# A nanobody against a cyanobacterial 2'-5' RNA ligase

Our starting design was a nanobody that sat with all three CDR loops against its target, a 2'-5' RNA ligase from Cyanophyceae. Every structure and outcome here was predicted by a model, and none was tested experimentally.

The target sequence: MISTEPTLYFIALLPPEAIQEEVTGYKQHFAENYQTRQALKSPPHVTLQPPFEWEVQKQGLLEEFLRGFAEVRAPVPMVLSGFGSFPPRVVYINVKKTPELLLFQSELATDLNSSLGIYDPKSKGRSFSPHMTIAFKDLRRHHFNMGWAEFKDRELYYECSSSHLTLLVFQDRRWHICGQFPLKAQVAQPLAEPN

The starting nanobody: EVQLVESGGGLVQPGRSLTLSCAASGFNFYTAYMGWYRQAPGKQRELVAAIDFEGTEYADSVKGRFTISRDNAKNSIYLQMNSLRPEDTALYYCAATLDFDTPSDYYWGQGTQVTVSS

Backbone model:
């Protein structure tokens, strides 16, 4: 019978294209100057559901779920503010925990579990901590110290939104976008809460 | 609950071999980034070898002598250390990060001592 190896997917929000170009530039800078290339295997993103195993033959079921989830929801605002690190090997862009982003992630995680049995065991009792990684894994401590010293006081600030829910699949030793699902609900105008 | 349990350390003569083992539980083993770190007296903890579903990584000082591997059925990683040298003497730690690309906790074992001397 067919020998199947499970395929890995993850689900993310991507920033607008201009910001993707800038963030890819930071990843390239780290590759050129600090010998770390693993962050280049994916586009710039905020992870909503970390990698999970899923049968490639059932990818259509996953896509249909994500399309349905996305079509009734508005674009997700994101606030990118400065750089952070987790010594000795992770450098990232800070993403603020806005109510819209937190709610979006919480609802996605709940619905993925209830509808498809997809969940992240380590998320029990832990809050969602959004961020946008620019160097990790193969960043060695010496180069981390140099790269972090360069970036720790560097200013970056964007208020933007993600207009699509993005599905990525691991193929050919890198992450490829295999689906993007428009967030189609109309963005409500600012309203006072009815309290 | 995350657990990492190392074994296989000991006292060996230069040129000999050792195999370290790390049994892991409490997380999705297949997607975790795991590795071996070592810390010699008076030095900072350094990466020795790492492995995930994409492949392996080695410190320059151990390339060609050490091999990291994993057994998904046993939720274990191994470090085969060949041609051991006195400078390989250190406390060896198993480590895992469960987050794909996020700034979160590394989980560490308690360490196993490797001493290479004649």
């Amino acid at each position: 019978m067919i020998s199947t190896e499970p395929t890995l997917y993850f689900i993310a929000l991507l920033p607008p294209e201009a910001i993707q170009e800038e963030v890819t530039g930071y990843k390239q800078h780290f590759a050129e100057n600090y010998q770390t290339r693993q962050a280049l295997k994916s586009p710039p993103h905020v992870t909503l559901q970390p990698p999970f195993e899923w049968e490639v033959q059932k990818q259509g079921l996953l896509e249909e779920f994500l399309r349905g989830f996305a079509e009734v929801r508005a674009p997700v605002p994101m606030v990118l503010s400065g750089f952070g690190s987790f010594p000795p090997r992770v450098v990232y862009i800070n993403v603020k925990k806005t109510p819209e982003l937190l709610l979006f992630q919480s609802e996605l995680a709940t619905d993925l579990n209830s509808s498809l049995g997809i969940y992240d065991p380590k998320s029990k009792g832990r809050s969602f901590s959004p961020h946008m990684t620019i160097a990790f894994k193969d960043l060695r401590r010496h180069h981390f110290n140099m790269g972090w010293a360069e970036f720790k006081d560097r200013e970056l600030y964007y208020e933007c939104s993600s207009s699509h829910l993005t599905l990525l699949v691991f193929q050919d030793r890198r992450w490829h976008i295999c689906g993007q699902f428009p967030l189609k609900a109309q963005v409500a105008q600012p309203l006072a809460e009815p309290n | 609950e995350v657990q990492l349990v190392e074994s296989g350390g000991g006292l060996v003569q230069p040129g000999r071999s050792l195999t370290l083992s790390c049994a892991a539980s409490g997380f999705n083993f297949y997607t975790a980034y795991m590795g071996w770190y070592r810390q010699a007296p008076g030095k900072q903890r350094e990466l020795v070898a790492a492995i995930d579903f994409e492949g392996t990584e080695y410190a320059d000082s151990v390339k060609g002598r050490f091999t990291i591997s994993r057994d998904n059925a046993k939720n274990s990683i191994y470090l085969q250390m060949n041609s051991l040298r006195p400078e390989d003497t250190a406390l060896y730690y198993c480590a895992a990060t469960l987050d794909f690309d996020t700034p979160s906790d590394y989980y560490w074992g308690q360490g196993t001592q490797v001493t290479v001397s004649s």

We numbered each chain sequentially, without an antibody scheme. In CDR1, Y30 and T31 rested on target L8. In CDR2, F53 lay against the target's hydrophobic L8, F170 and W175, while D52 and E54 formed salt bridges with target K137. In CDR3, D99 paired with target R126, F100 met target F10, P51 and W175, and D101 supplied hydrogen bonds.

Each mutant was compared with the template, meaning the best design up to that point.

## 1. Y106E

Y106E left predicted affinity about the same. The CDR3 tyrosine had only grazed target R89, and glutamate found no steady partner despite that nearby positive charge. We kept the starting template.

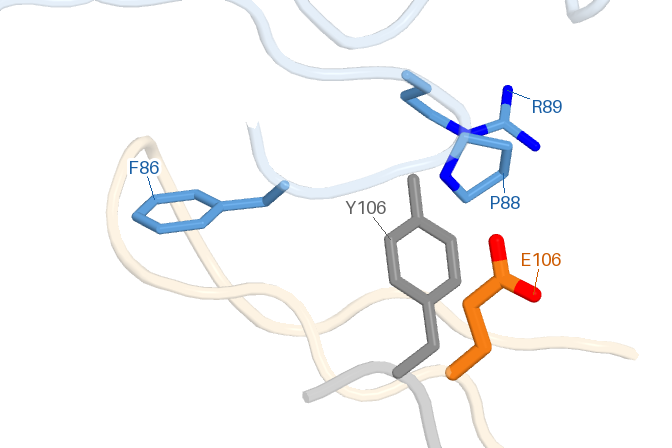
Y106E near target F86, P88 and R89, with the old side chain gray, the new one orange and target residues blue. Throughout, dashed lines are the polar contacts of just the one model drawn; the text goes by what most predictions agree on, which may be fewer bonds.

## 2. L98W

With L98W, predicted affinity hardly moved, and the template stayed. Tryptophan leaned on target K122 as leucine had. Binder E54 gained a hydrogen bond to target W175, with no evident benefit.

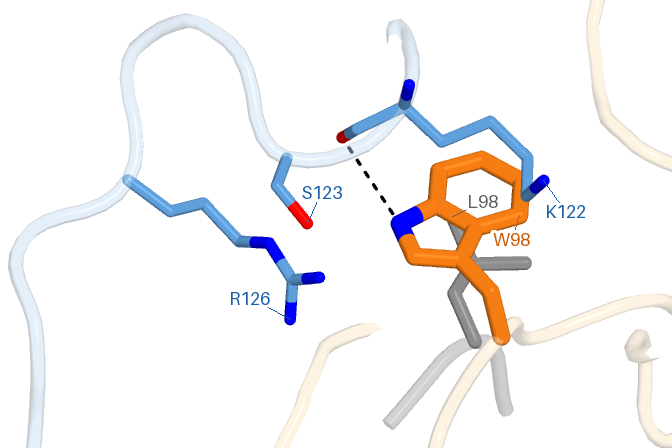
L98W beside target K122, S123 and R126.

## 3. F53M

F53M lowered predicted affinity and was dropped. Phenylalanine had covered target L8, F170 and W175, whereas the mutant could not be placed reliably. Methionine is also hydrophobic, so this patch may prefer a flat, rigid ring.

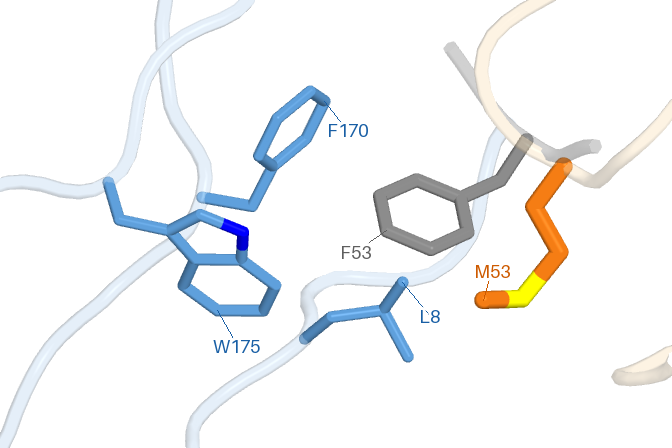
F53M with target L8, F170 and W175.

## 4. F53M/L98V

Predicted affinity was also lower for F53M/L98V. Without a trustworthy pose, we could not tell whether valine kept leucine's contact with target K122. F53M had been unfavorable alone, and adding L98V did not rescue it.

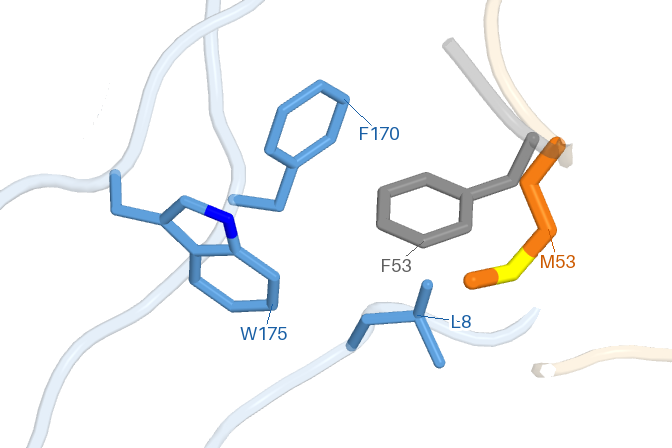
F53M from the double mutant, laid onto the template's pose near target L8, F170 and W175.

## 5. T102L

T102L made no appreciable difference to predicted affinity and was not retained. Both side chains lay against target H131, to which binder D101 gained a hydrogen bond. The threonine hydroxyl seemed dispensable.

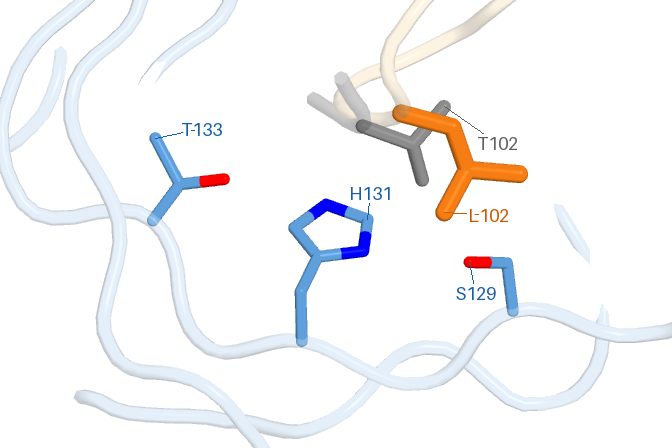
T102L alongside target S129, H131 and T133.

## 6. F53Q

The F53Q mutant had lower predicted affinity than the template. No dependable pose emerged, but a flexible, polar amide was presumably a poor substitute for a ring among target L8, F170 and W175.

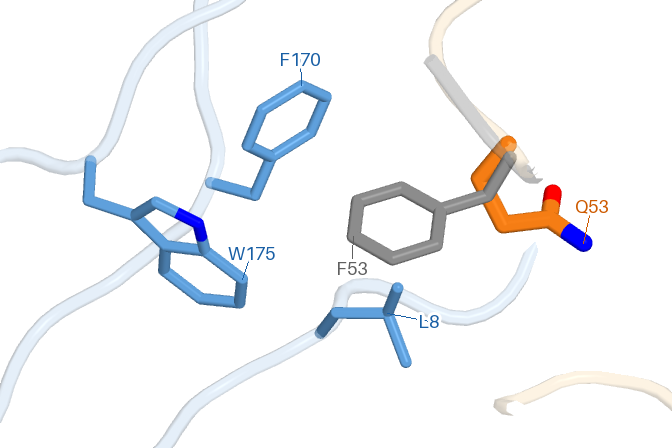
F53Q overlaid on the template's pose, with target L8, F170 and W175.

## 7. E57N

E57N gave higher predicted affinity and became the template. This CDR2 glutamate had only brushed target R89, K137 and D138. Asparagine hydrogen-bonded to the backbone of K137 and settled against D138. Its neutral amide can donate a hydrogen bond, and probably also relieved repulsion from the target's aspartate.

Elsewhere, binder E54 gained a hydrogen bond to target Q38, and binder P103 met target V90.

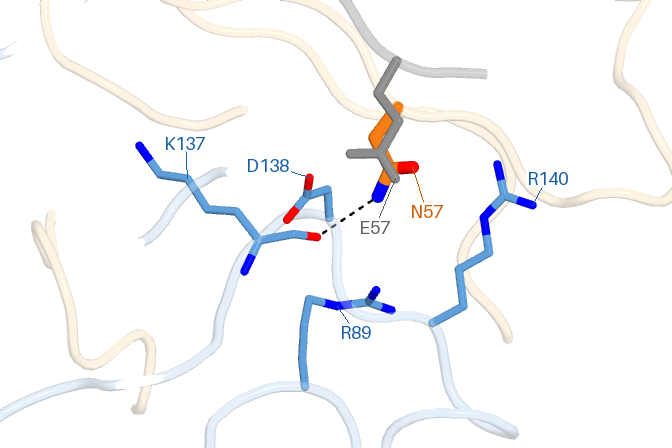
E57N among target R89, K137, D138 and R140.

## 8. P103L

Adding P103L raised predicted affinity, making E57N/P103L the template. In CDR3, proline had rested on target V90; leucine reached R89 and K137 as well. Arginine and lysine carry their charges on long hydrocarbon stems, which plausibly gave leucine a nonpolar surface to cover.

Binder F53 and L98 also picked up target P51 and P121, respectively. The gain came even though binder F100 lost target F10 and W175, and binder D101 lost its hydrogen bond to target H45.

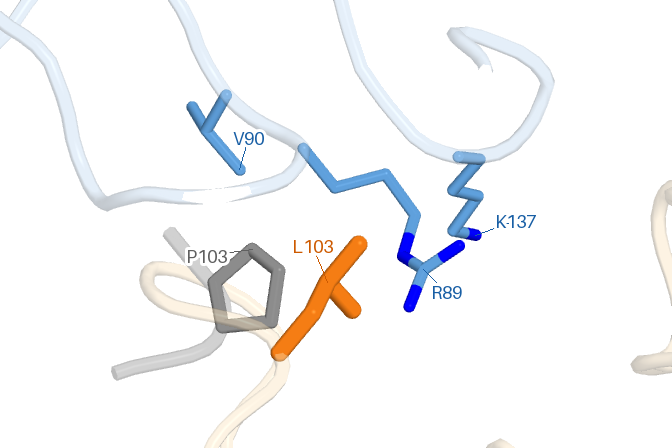
P103L with target R89, V90 and K137.

## 9. T31W

T31W sent predicted affinity far lower. The tryptophan kept threonine's contact with target L8 and added P51, while binder F53 lost P51 and binder L98 lost target P121. Bulk in CDR1 may have displaced neighboring loops, although the contacts did not explain so large a drop.

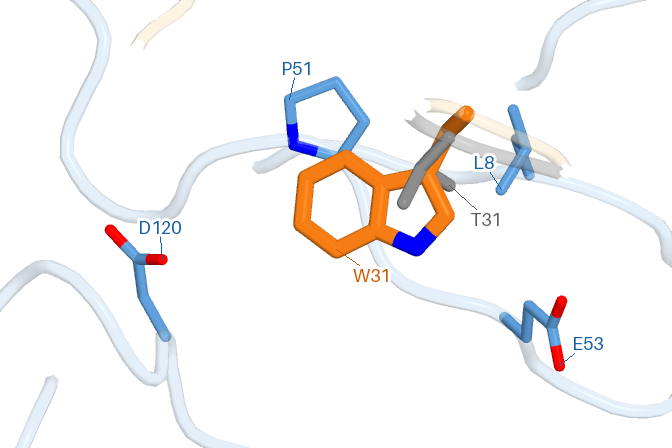
T31W near target L8, P51, E53 and D120.

## 10. F53H/N57H

For F53H/N57H, predicted affinity fell steeply. The pair replaced both the ring on the target's hydrophobic patch and the amide bonded to target K137, and the resulting pose was uncertain. Earlier mutants made position 53 a suspect, but neither histidine was tried alone.

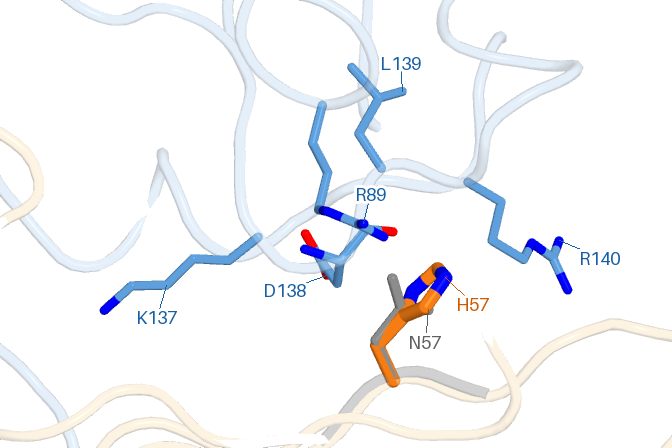
N57H from the double mutant, laid onto the template's pose beside target R89 and K137 through R140.

## 11. Y106F

Predicted affinity was essentially unchanged by Y106F, so E57N/P103L remained the template. With or without its hydroxyl, the ring only skimmed target R89. As with Y106E, the side chain's identity appeared to matter little.

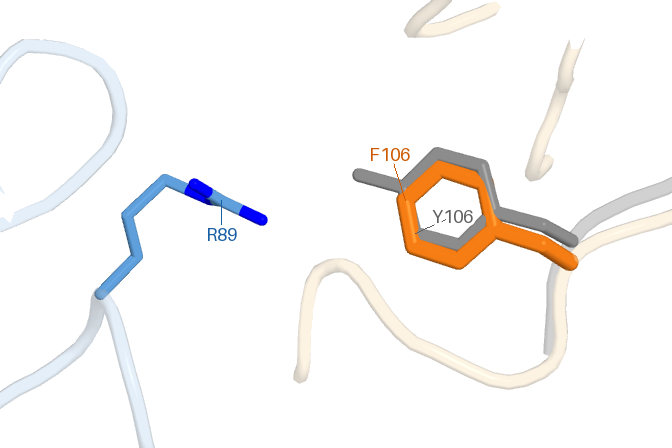
Y106F next to target R89.

## 12. L103Q

L103Q brought predicted affinity down, and we kept leucine. Glutamine still touched target V90 and K137 but lost R89, and binder D52 no longer packed against K137. That supported the idea that this spot suited a nonpolar side chain despite the surrounding charges.

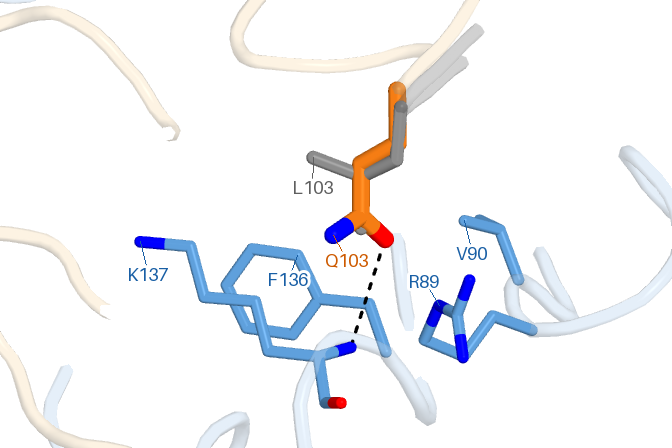
L103Q with target R89, V90, F136 and K137.

## 13. F100W/S104L

F100W/S104L produced far higher predicted affinity, and both mutations joined the template. F100 had been left leaning on target P51 alone. The larger tryptophan spread across target F10, T47, P50, P51, F136 and W175, a largely aromatic and nonpolar surface. At 104, serine had scarcely reached target R126, whereas leucine lay against both R126 and F86.

Binder D99 and D105 gained hydrogen bonds to target S123, while framework Y37 lost one to target R89. Fuller hydrophobic packing was a likely reason for the improvement, but we could not divide the credit between the mutations.

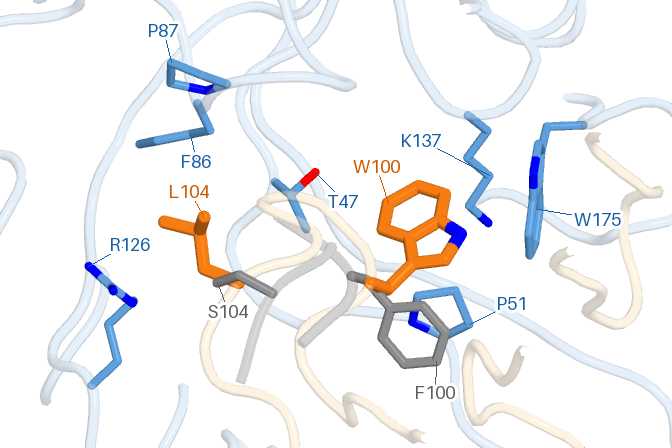
F100W/S104L with target residues including T47, P51, F86, R126 and W175.

## 14. F53Y

On this template, F53Y had lower predicted affinity and was set aside. Tyrosine held on to target L8, F170 and W175 but lost P51. Binder W100 also lost target F10, and binder E54 and D99 each gave up a hydrogen bond, though binder Y33 gained one. Accommodating a hydroxyl on this nonpolar patch may have shifted the interface.

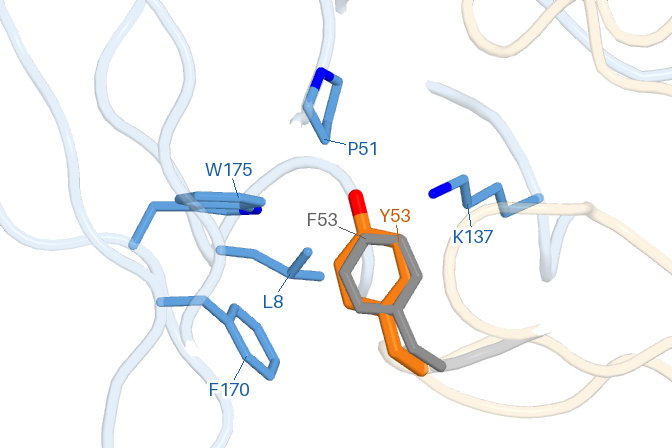
F53Y among target L8, P51, K137, F170 and W175.

## 15. T31Q/D99E

T31Q/D99E reduced predicted affinity, leaving the template as it was. Q31 kept the contact with target L8 and added a hydrogen bond to the backbone of target P51. However, D99 had made a salt bridge with target R126 and a hydrogen bond to the backbone of target S123, and E99 made only glancing contact there. The extra methylene may have misplaced the charge, although neither mutation was tested separately.

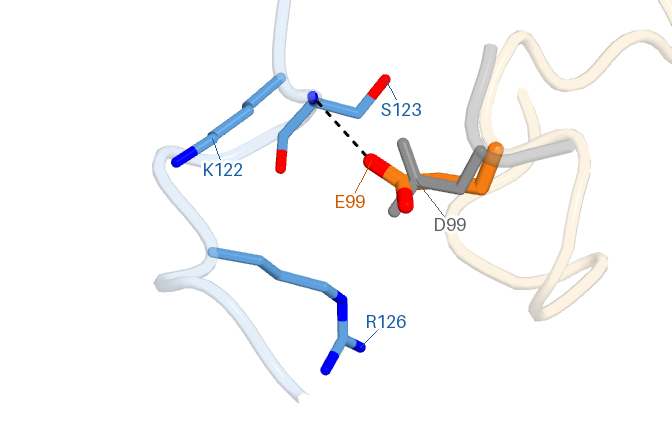
D99E from the double mutant, beside target K122, S123 and R126.

## The final design and what the target favors

The best design was E57N/F100W/P103L/S104L, with far higher predicted affinity than the start and a confidently modelled interface.

Its sequence: EVQLVESGGGLVQPGRSLTLSCAASGFNFYTAYMGWYRQAPGKQRELVAAIDFEGTNYADSVKGRFTISRDNAKNSIYLQMNSLRPEDTALYYCAATLDWDTLLDYYWGQGTQVTVSS

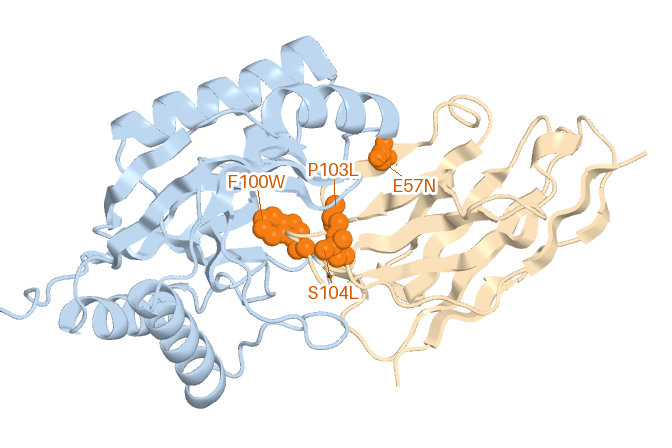
The whole final complex, with the target pale blue, the binder pale orange and side chains that differ from the start as orange spheres.

So what did this target want from a binder? The predictions favored two aromatic anchors: phenylalanine at 53, on target L8, P51, F170 and W175, and tryptophan at 100, introduced together with leucine at 104. They also favored leucine at 103, against target V90 and its basic neighbors, and a neutral asparagine at 57, bonded to the backbone of target K137. Around these, the binder's acidic D52 and E54 paired with target K137, and its D99 and D105 with target R126.

Binder positions 98, 102 and 106 tolerated the single mutations tried, without gain. The predictions argued against replacing F53, even with tyrosine, against tryptophan at 31 and against a polar amide at 103. More tentatively, they favored keeping the short aspartate at 99.